Nanobody variants against a DUF2946 domain-containing protein from Aquaspirillaceae

Target sequence: MDDSVRAAMAKWPNVPDVFGWLRLDGRGQWWIQDERLSHPAMIEFIQRNYAQDRQGRAFFQNGPQRVFVQCDVSPYVVRYQHGDWRLHDGEAVFWIGGVFLTAEGMLLLDVNRGKLAVVDDRDLTAVLALLHDQERRPLDDDNWVRWLDGTSTLFMTYRPPQPHLPVQLATLANLHEQFHLKVQPEPEAE

Starting nanobody sequence: QLQLVESGGGLVQAGGSLRLSCTASGFPFGMGWFRQGPGKEREFVASINELVSDTYYADSVKGRFTISRDNAKNTLYLQMNSLKSEDTAVYYCAASLLTYTFLEEEFDYWGKGTRVTVSS

A model of the two together, with the target as the first chain:
């Protein structure tokens, strides 16, 4: 970094945060206002500089400026393709510690110890095929109904020798609370 | 991918005014104007942070030039008033992934330039 760059950064000590401009959808696509962002270099730049604050708000760090992200579902989206799990920003999934299914049919995972990731709906059929009951029977109408009323347990097996994970019934709102996420960030978080 | 198209350059008398335009296909971050006079290095003129509409000017043009954006047309403008012979240059529209910058090396995308000649 040259001296004139450092001088310019020193001149920007109280840069305003930006809200309501950048959005991440349930398929891991980026939107600027109402237009889909498709420029690869811009997407890669956003994803390299993607973080969360202590209040659970996702943001893109653009030099001194924080651009907060409205997340339609969660700050992370996961793809499942050919037995491989990958987050929307390219991070590999090393660990799955929780499996959550909503009444609306969304599947969410606790990945890499504390990242709540929604499964891309294009992969949902393949991921649901990983679900089974205690007797290793695949998901069907009977064990689905029993799971909903609490009389049986469903599991997901994702990578031996890792343990199979109980599938938990959840609402998106309760998951956001549990993971301390503010997916609709606002300018005045007080 | 990103296309920057300048227009509005030309010949103008000293003391006159000229308005430059730059059409950018949906660039959302930092934009600005640079210029290169005869025998000189390219220099910063003005920039705008697209997200919050903050504007910045080189000392040599402050009070005479105004950078602005028409969001509906995706068009960046440079209004140049009280022109001097020293303002004779090729003017370049530029775009940056950084929202706060005036350094040439931080601008990633450049137009072809438009020539402005200020006659005495």
């Amino acid at each position: 970094m040259d001296d004139s760059v450092r001088a310019a950064m020193a001149k920007w000590p109280n840069v305003p945060d930006v809200f309501g401009w950048l959005r991440l959808d349930g398929r891991g696509q980026w939107w600027i206002q109402d237009e889909r962002l498709s420029h690869p270099a811009m997407i890669e730049f956003i994803q390299r500089n993607y973080a969360q604050d202590r209040q659970g708000r996702a943001f893109f760090q653009n030099g001194p400026q924080r651009v907060f992200v409205q997340c339609d579902v969660s700050p992370y989206v996961v793809r499942y393709q050919h037995g491989d799990w990958r987050l929307h920003d390219g991070e590999a999934v090393f660990w799955i510690g929780g499996v959550f299914l909503t009444a609306e049919g969304m599947l969410l995972l606790d990945v890499n110890r504390g990242k709540l990731a929604v499964v891309d709906d294009r992969d949902l059929t393949a991921v649901l095929a990983l679900l089974h009951d205690q007797e290793r029977r695949p998901l069907d109408d009977d064990n689905w109904v029993r799971w909903l009323d609490g009389t049986s347990t469903l599991f997901m097996t994702y990578r031996p020798p890792q343990p199979h994970l109980p599938v938990q019934l959840a609402t998106l709102a309760n998951l956001h609370e549990q993971f301390h996420l503010k997916v609709q960030p606002e300018p005045e978080a007080e | 991918q990103l296309q920057l198209v300048e227009s509005g350059g030309g010949l103008v008398q000293a003391g006159g005014s000229l308005r430059l335009s730059c059409t950018a296909s949906g660039f959302p971050f930092g934009m600005g104007w640079f210029r290169q006079g005869p025998g000189k290095e390219r220099e910063f003129v003005a920039s705008i942070n697209e997200l919050v509409s903050d504007t910045y000017y080189a000392d040599s043009v402050k009070g005479r030039f105004t950078i602005s954006r028409d969001n509906a047309k995706n068009t960046l403008y440079l209004q140049m008033n009280s022109l001097k012979s020293e303002d004779t240059a090729v003017y370049y529209c530029a775009a940056s992934l950084l929202t706060y910058t005036f350094l040439e090396e931080e601008f990633d995308y450049w137009g072809k330039g438009t020539r402005v000649t200020v006659s005495s």

Nothing here was measured experimentally; the structures and binding outcomes are all computed predictions.

Candidate 1. Mutating binder phenylalanine 102 to aspartate gave higher predicted affinity than the starting design. Phe102 had made no lasting contact, whereas Asp102 formed a salt bridge with target Lys11 and rested against target Trp12. Binder Thr99 also gained a hydrogen bond to target Asn62. A carboxylate probably suited the nearby lysine better than a phenyl ring had. This became the best design so far.

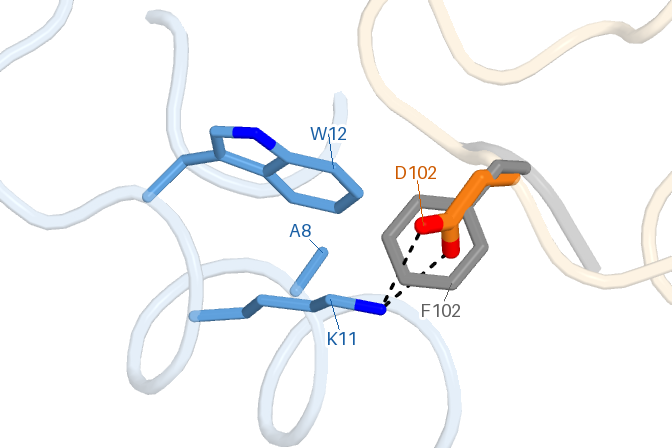
Binder phenylalanine 102 to aspartate, with the old side chain gray, the new one orange, and target Ala8, Lys11 and Trp12 blue. Only one of the repeated predictions is pictured each time, with dashes for its possible hydrogen bonds; the text follows the consensus of the predictions, so the two can differ.

Candidate 2. Leucine 51 to asparagine in the binder produced far looser predicted binding than the best design so far. Leu51 had nestled against target Val18, Trp21 and Val67, and the variant could not be placed reliably. A polar amide was probably a poor match for this hydrophobic patch. Leu51 stayed.

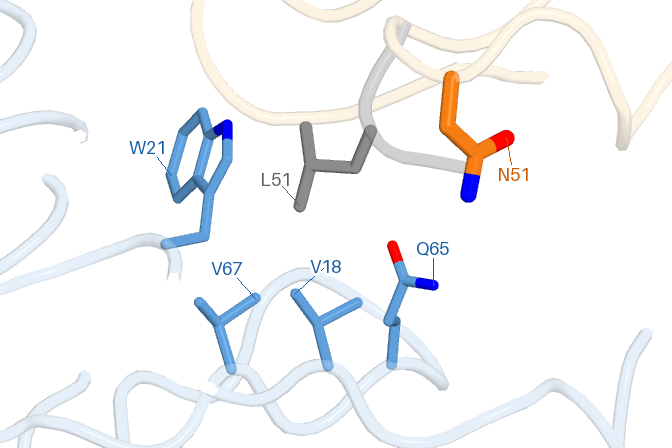
Leucine 51 to asparagine, laid onto the earlier pose, with target Val18, Trp21, Gln65 and Val67.

Candidate 3. Binder asparagine 49 to aspartate plus aspartate 54 to arginine, versus the best design so far, was predicted to be far worse. Asn49 had hydrogen-bonded to target Gln65, while Asp54 had no persistent partner. No dependable complex emerged. Disturbing that hydrogen bond may have mattered, but the effects of the two charge changes could not be separated. Neither was kept.

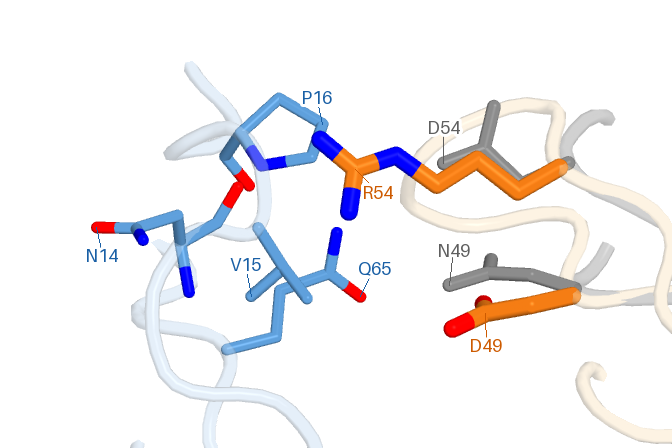
Asparagine 49 to aspartate and aspartate 54 to arginine, laid onto the earlier pose, with target Asn14, Val15, Pro16 and Gln65.

Candidate 4. The outcome of binder threonine 101 to leucine was a large loss in predicted engagement relative to the best design so far. Thr101 had only grazed target Trp12, and the variant's placement was uncertain. So faint a contact did not explain the loss, though the loop may have needed a compact side chain branched near the backbone. The mutation was dropped.

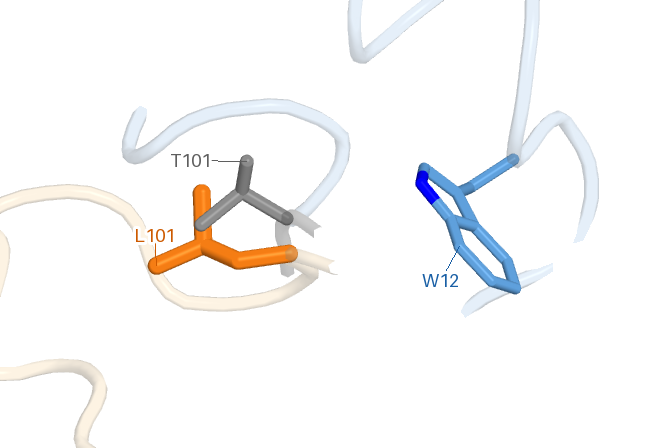
Threonine 101 to leucine, beside target Trp12.

Candidate 5. With binder phenylalanine 29 to arginine and leucine 98 to tyrosine, predicted affinity was far lower than for the best design so far. Phe29 had contacted target Trp21, Met42 and Phe60, and Leu98 had lain against target Ser4 and Val5. The variant had no trustworthy binding mode. Placing a charge among nonpolar residues was a plausible cause, although the bulkier Tyr98 could also have contributed. Both mutations were discarded.

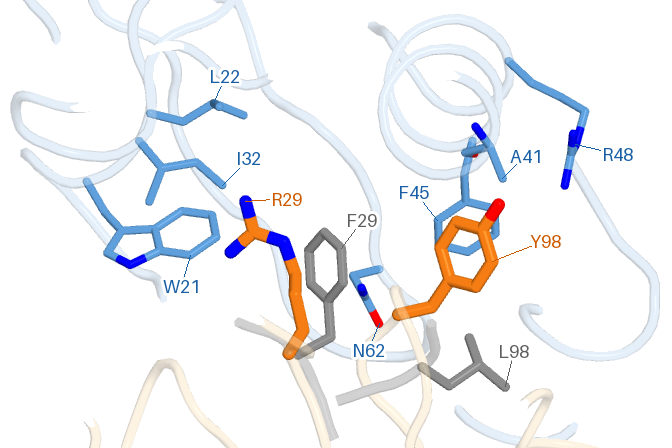
Phenylalanine 29 to arginine and leucine 98 to tyrosine, laid onto the earlier pose, with target residues including Trp21, Ile32, Phe45 and Asn62.

Candidate 6. Leucine 51 to tryptophan in the binder produced looser predicted binding than the best design so far. Trp51 kept the contacts with target Val18, Trp21 and Val67 and also reached target Ile32, so touching more of the surface was not enough. Taken with the asparagine result, this suggested a site suited to a hydrophobic side chain of moderate size. Leu51 was retained.

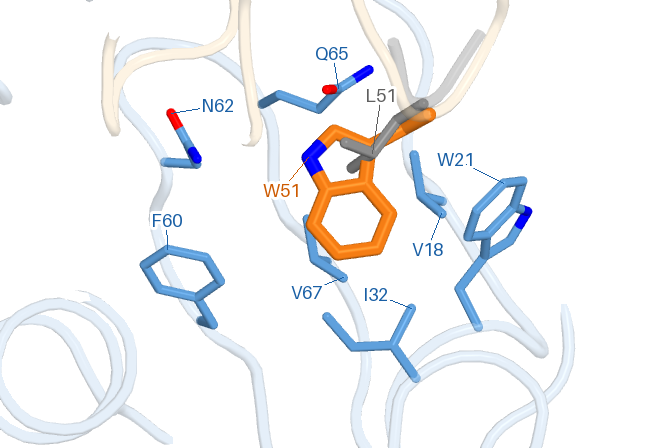
Leucine 51 to tryptophan, with target residues including Val18, Trp21, Ile32 and Val67.

Candidate 7. Binder proline 28 to alanine, versus the best design so far, was predicted to be better. Pro28 had pressed against target Trp21, Ile32 and Met42, while Ala28 only brushed Met42. However, binder Phe27 gained contact with target Ile32, and binder Leu98 with target Phe45. Removing the rigid proline ring may have let larger side chains settle more favorably. Ala28 was carried forward with Asp102.

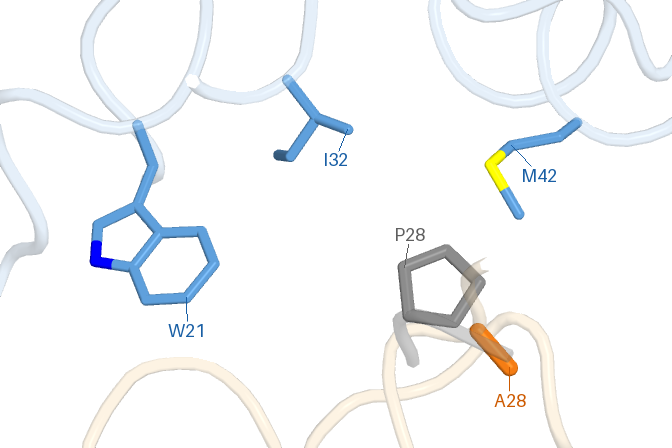
Proline 28 to alanine, with target Trp21, Ile32 and Met42.

Candidate 8. The outcome of binder phenylalanine 29 to arginine, this time alone, was a large predicted loss against the best design so far. In that design Phe29 sat against target Met42, Ile46 and Phe60; with arginine, no reliable arrangement was found. This mutation was therefore damaging without Tyr98, probably because burying its charge was costly. It was not kept.

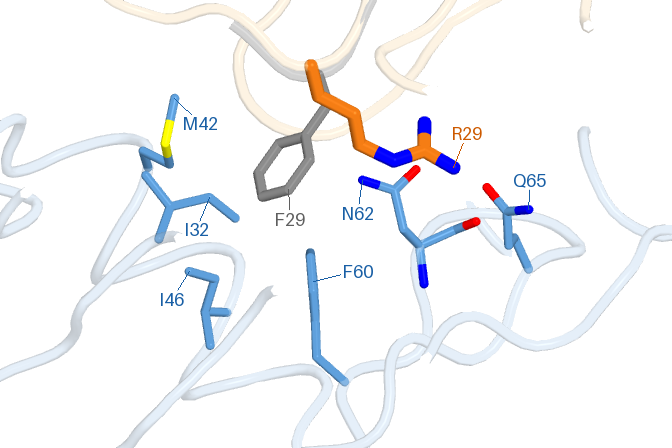
Phenylalanine 29 to arginine, laid onto the earlier pose, with target residues including Ile32, Met42, Ile46 and Phe60.

Candidate 9. With binder glutamate 50 to methionine and tyrosine 100 to leucine, computed affinity was far lower than for the best design so far. Glu50 had skimmed target Trp21, and Met50 made no consistent contact. Leu100 still met target Trp12, Val15 and Pro64 but lacked the tyrosine's contact with target Gln65. Binder Val52 lost target Pro16, and binder Leu98 exchanged target Phe45 for Val5. Losing the aromatic ring may have shifted the fit, but neither mutation was isolated. Both were dropped.

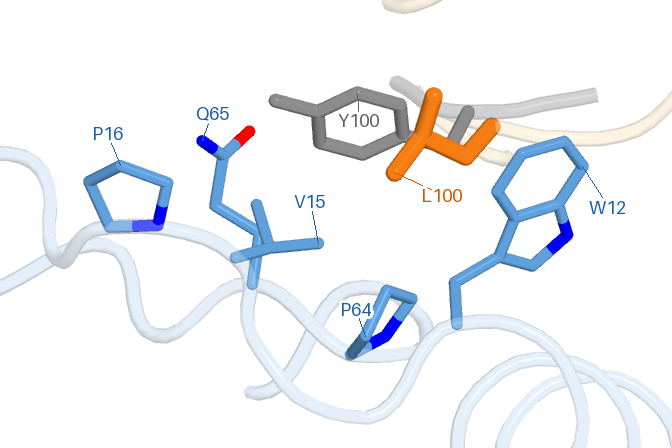
Tyrosine 100 to leucine, with target Trp12, Val15, Pro16, Pro64 and Gln65.

Candidate 10. Phenylalanine 29 to tyrosine in the binder produced far looser modelled binding than the best design so far. On the target, Tyr29 kept Phe60 and met Asn62 but no longer touched Met42 or Ile46. Binder Val52 also parted from target Pro16. The added hydroxyl may have pushed the ring out of its nonpolar seat. Phe29 stayed.

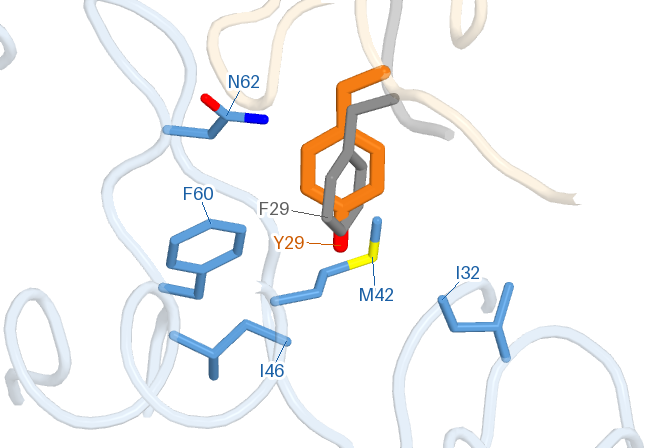
Phenylalanine 29 to tyrosine, with target Ile32, Met42, Ile46, Phe60 and Asn62.

Candidate 11. Binder tyrosine 100 to asparagine, versus the best design so far, was predicted to be far worse. Tyr100 had spanned target Trp12, Val15, Pro64 and Gln65, and the variant's position on the target was unresolved. A short amide probably could not replace the ring's broad surface. The mutation was set aside.

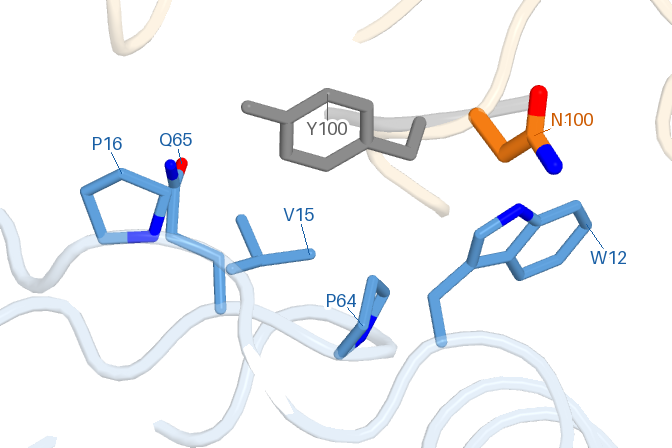
Tyrosine 100 to asparagine, with target Trp12, Val15, Pro16, Pro64 and Gln65.

Candidate 12. The outcome of binder phenylalanine 29 to serine was a large loss in predicted engagement relative to the best design so far. Ser29 hydrogen-bonded to target Asn62 but gave up target Met42, Ile46 and Phe60. Binder Thr99 traded its side-chain hydrogen bonds with target Asn62 and Gln65 for one to the Asn62 backbone. The backbone of binder Tyr100 gained a hydrogen bond to target Trp12, and binder Val52 lost target Pro16. The new polar contacts apparently did not repay the lost hydrophobic packing, and Phe29 was retained.

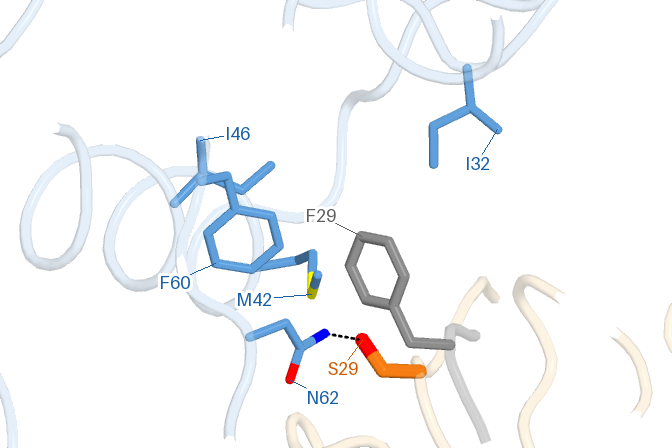
Phenylalanine 29 to serine, with target Ile32, Met42, Ile46, Phe60 and Asn62.

Candidate 13. With binder tyrosine 100 to proline, predicted affinity was far lower than for the best design so far. The mutation removed the ring that had lain against target Trp12, Val15, Pro64 and Gln65, and no convincing complex resulted. Proline may also have distorted the loop backbone. It was not carried forward.

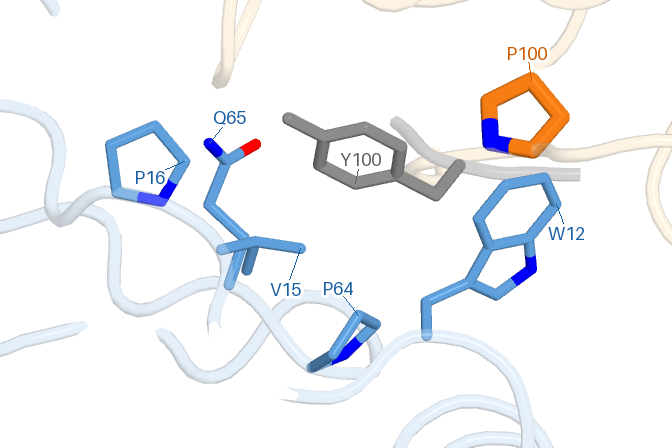
Tyrosine 100 to proline, laid onto the earlier pose, with target Trp12, Val15, Pro16, Pro64 and Gln65.

Candidate 14. Tyrosine 100 to threonine in the binder produced far looser predicted binding than the best design so far. The placement was too uncertain to assign new contacts. Like the other replacements here, threonine was smaller and nonaromatic, suggesting that the surface between target Trp12 and Gln65 needed a large, flat side chain. Tyr100 stayed.

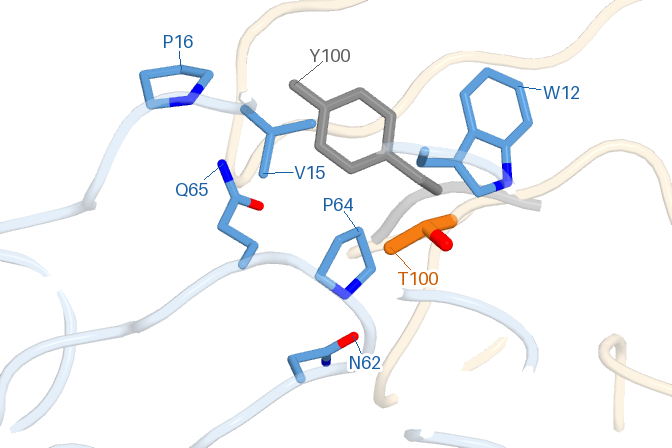
Tyrosine 100 to threonine, laid onto the earlier pose, with target residues including Trp12, Val15, Pro64 and Gln65.

Candidate 15. Binder leucine 97 to phenylalanine plus threonine 101 to valine, versus the best design so far, was predicted to be better. Phe97 preserved the contacts with target Met42 and Phe45 and the backbone hydrogen bond to target Asn62, and it added target Ala41. Val101, like threonine, only grazed target Trp12. The ring may have covered the target helix more fully, while valine, unlike leucine, kept threonine's compact shape. Neither could be credited alone, and both were carried forward.

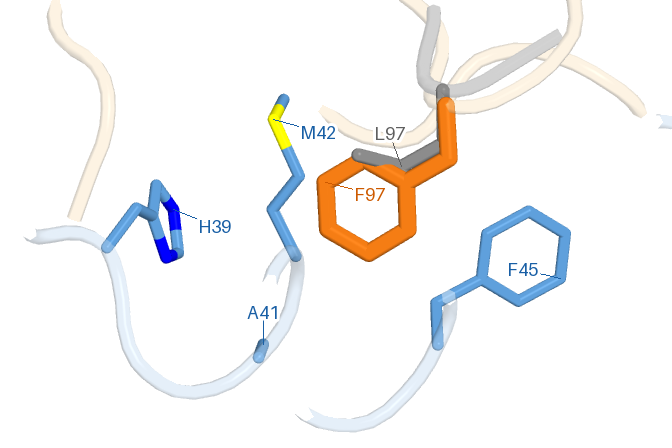
Leucine 97 to phenylalanine, with target His39, Ala41, Met42 and Phe45.

Candidate 16. The outcome of binder phenylalanine 97 to leucine with tyrosine 109 to leucine was a predicted loss against the best design so far. Leu97 gave up target Ala41 but kept that position's other contacts. Tyr109 had both leaned on and hydrogen-bonded to target His39, whereas Leu109 held no stable contact. The backbone hydrogen bond from binder Leu51 to target Trp21 also disappeared. Removing either aromatic ring could have contributed, and neither mutation was kept.

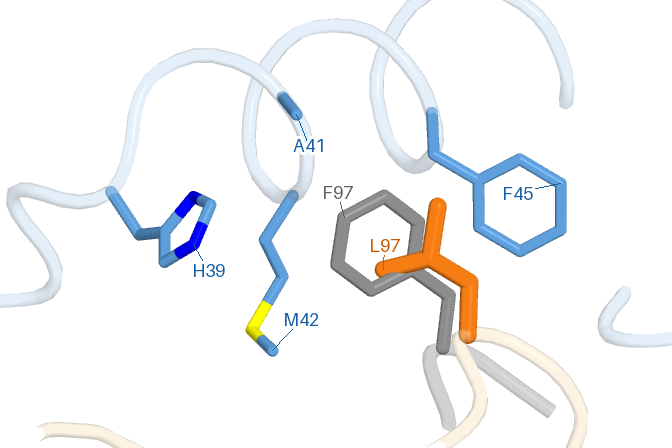
Phenylalanine 97 to leucine, with target His39, Ala41, Met42 and Phe45.

Candidate 17. With binder phenylalanine 27 to isoleucine, predicted affinity was lower than for the best design so far. Phe27 had reached target Trp21, Ile32, Leu37 and Met42, of which Ile27 kept only Ile32. Binder Phe29 gained contact with target Trp21, but binder Leu51 lost its backbone hydrogen bond to that residue. Isoleucine was probably too short to span the patch. Phe27 was retained.

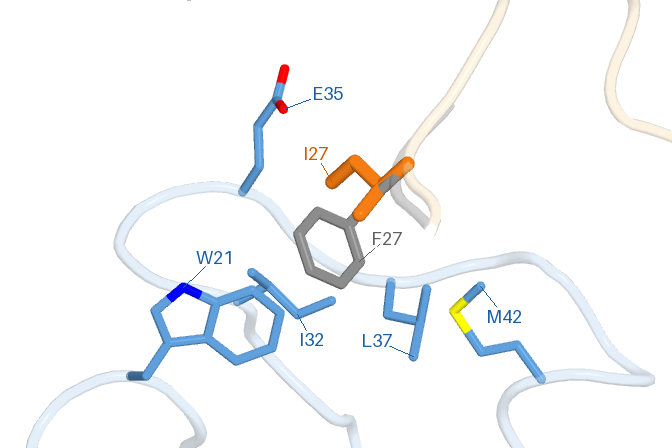
Phenylalanine 27 to isoleucine, with target Trp21, Ile32, Glu35, Leu37 and Met42.

Candidate 15 was the best overall, predicted to be far better than the starting design and with a confidently modelled interface. It carried proline 28 to alanine, leucine 97 to phenylalanine, threonine 101 to valine and phenylalanine 102 to aspartate.

Final nanobody sequence: QLQLVESGGGLVQAGGSLRLSCTASGFAFGMGWFRQGPGKEREFVASINELVSDTYYADSVKGRFTISRDNAKNTLYLQMNSLKSEDTAVYYCAASFLTYVDLEEEFDYWGKGTRVTVSS

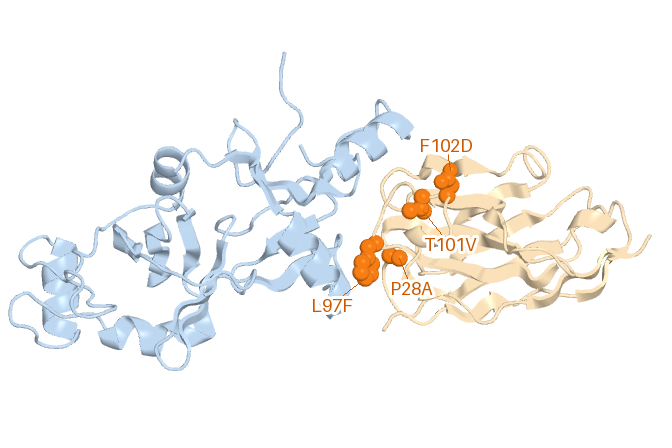
The whole final complex, with the target pale blue, the binder pale orange, and side chains that differ from the start as orange spheres.

The predictions favored a binder that covered the target's hydrophobic surface with closely fitting side chains. Binder Phe29 lay against target Ile32, Met42, Ile46 and Phe60, and binder Tyr100 against target Trp12, Val15, Pro64 and Gln65; every candidate that replaced either fared far worse. Near target Trp21, the predictions preferred phenylalanine at binder position 27 and a medium-sized leucine at 51, along with alanine over proline at 28. Binder Phe97 on the helix around target Met42, Tyr109 at target His39 and a compact Val101 also belonged to the favored design, though each was assessed only in paired mutations.

The favored polar contacts were an acidic binder Asp102 facing target Lys11, and hydrogen bonds to the target's Asn62 and Gln65 from binder Asn49, Thr99 and the backbone at 97 and 99. The predictions argued against a charge or hydroxyl at binder position 29, smaller nonaromatic residues at 100, a polar or oversized residue at 51, isoleucine at 27 and leucine at 101. They also disfavored giving up well-fitted hydrophobic packing for new hydrogen bonds.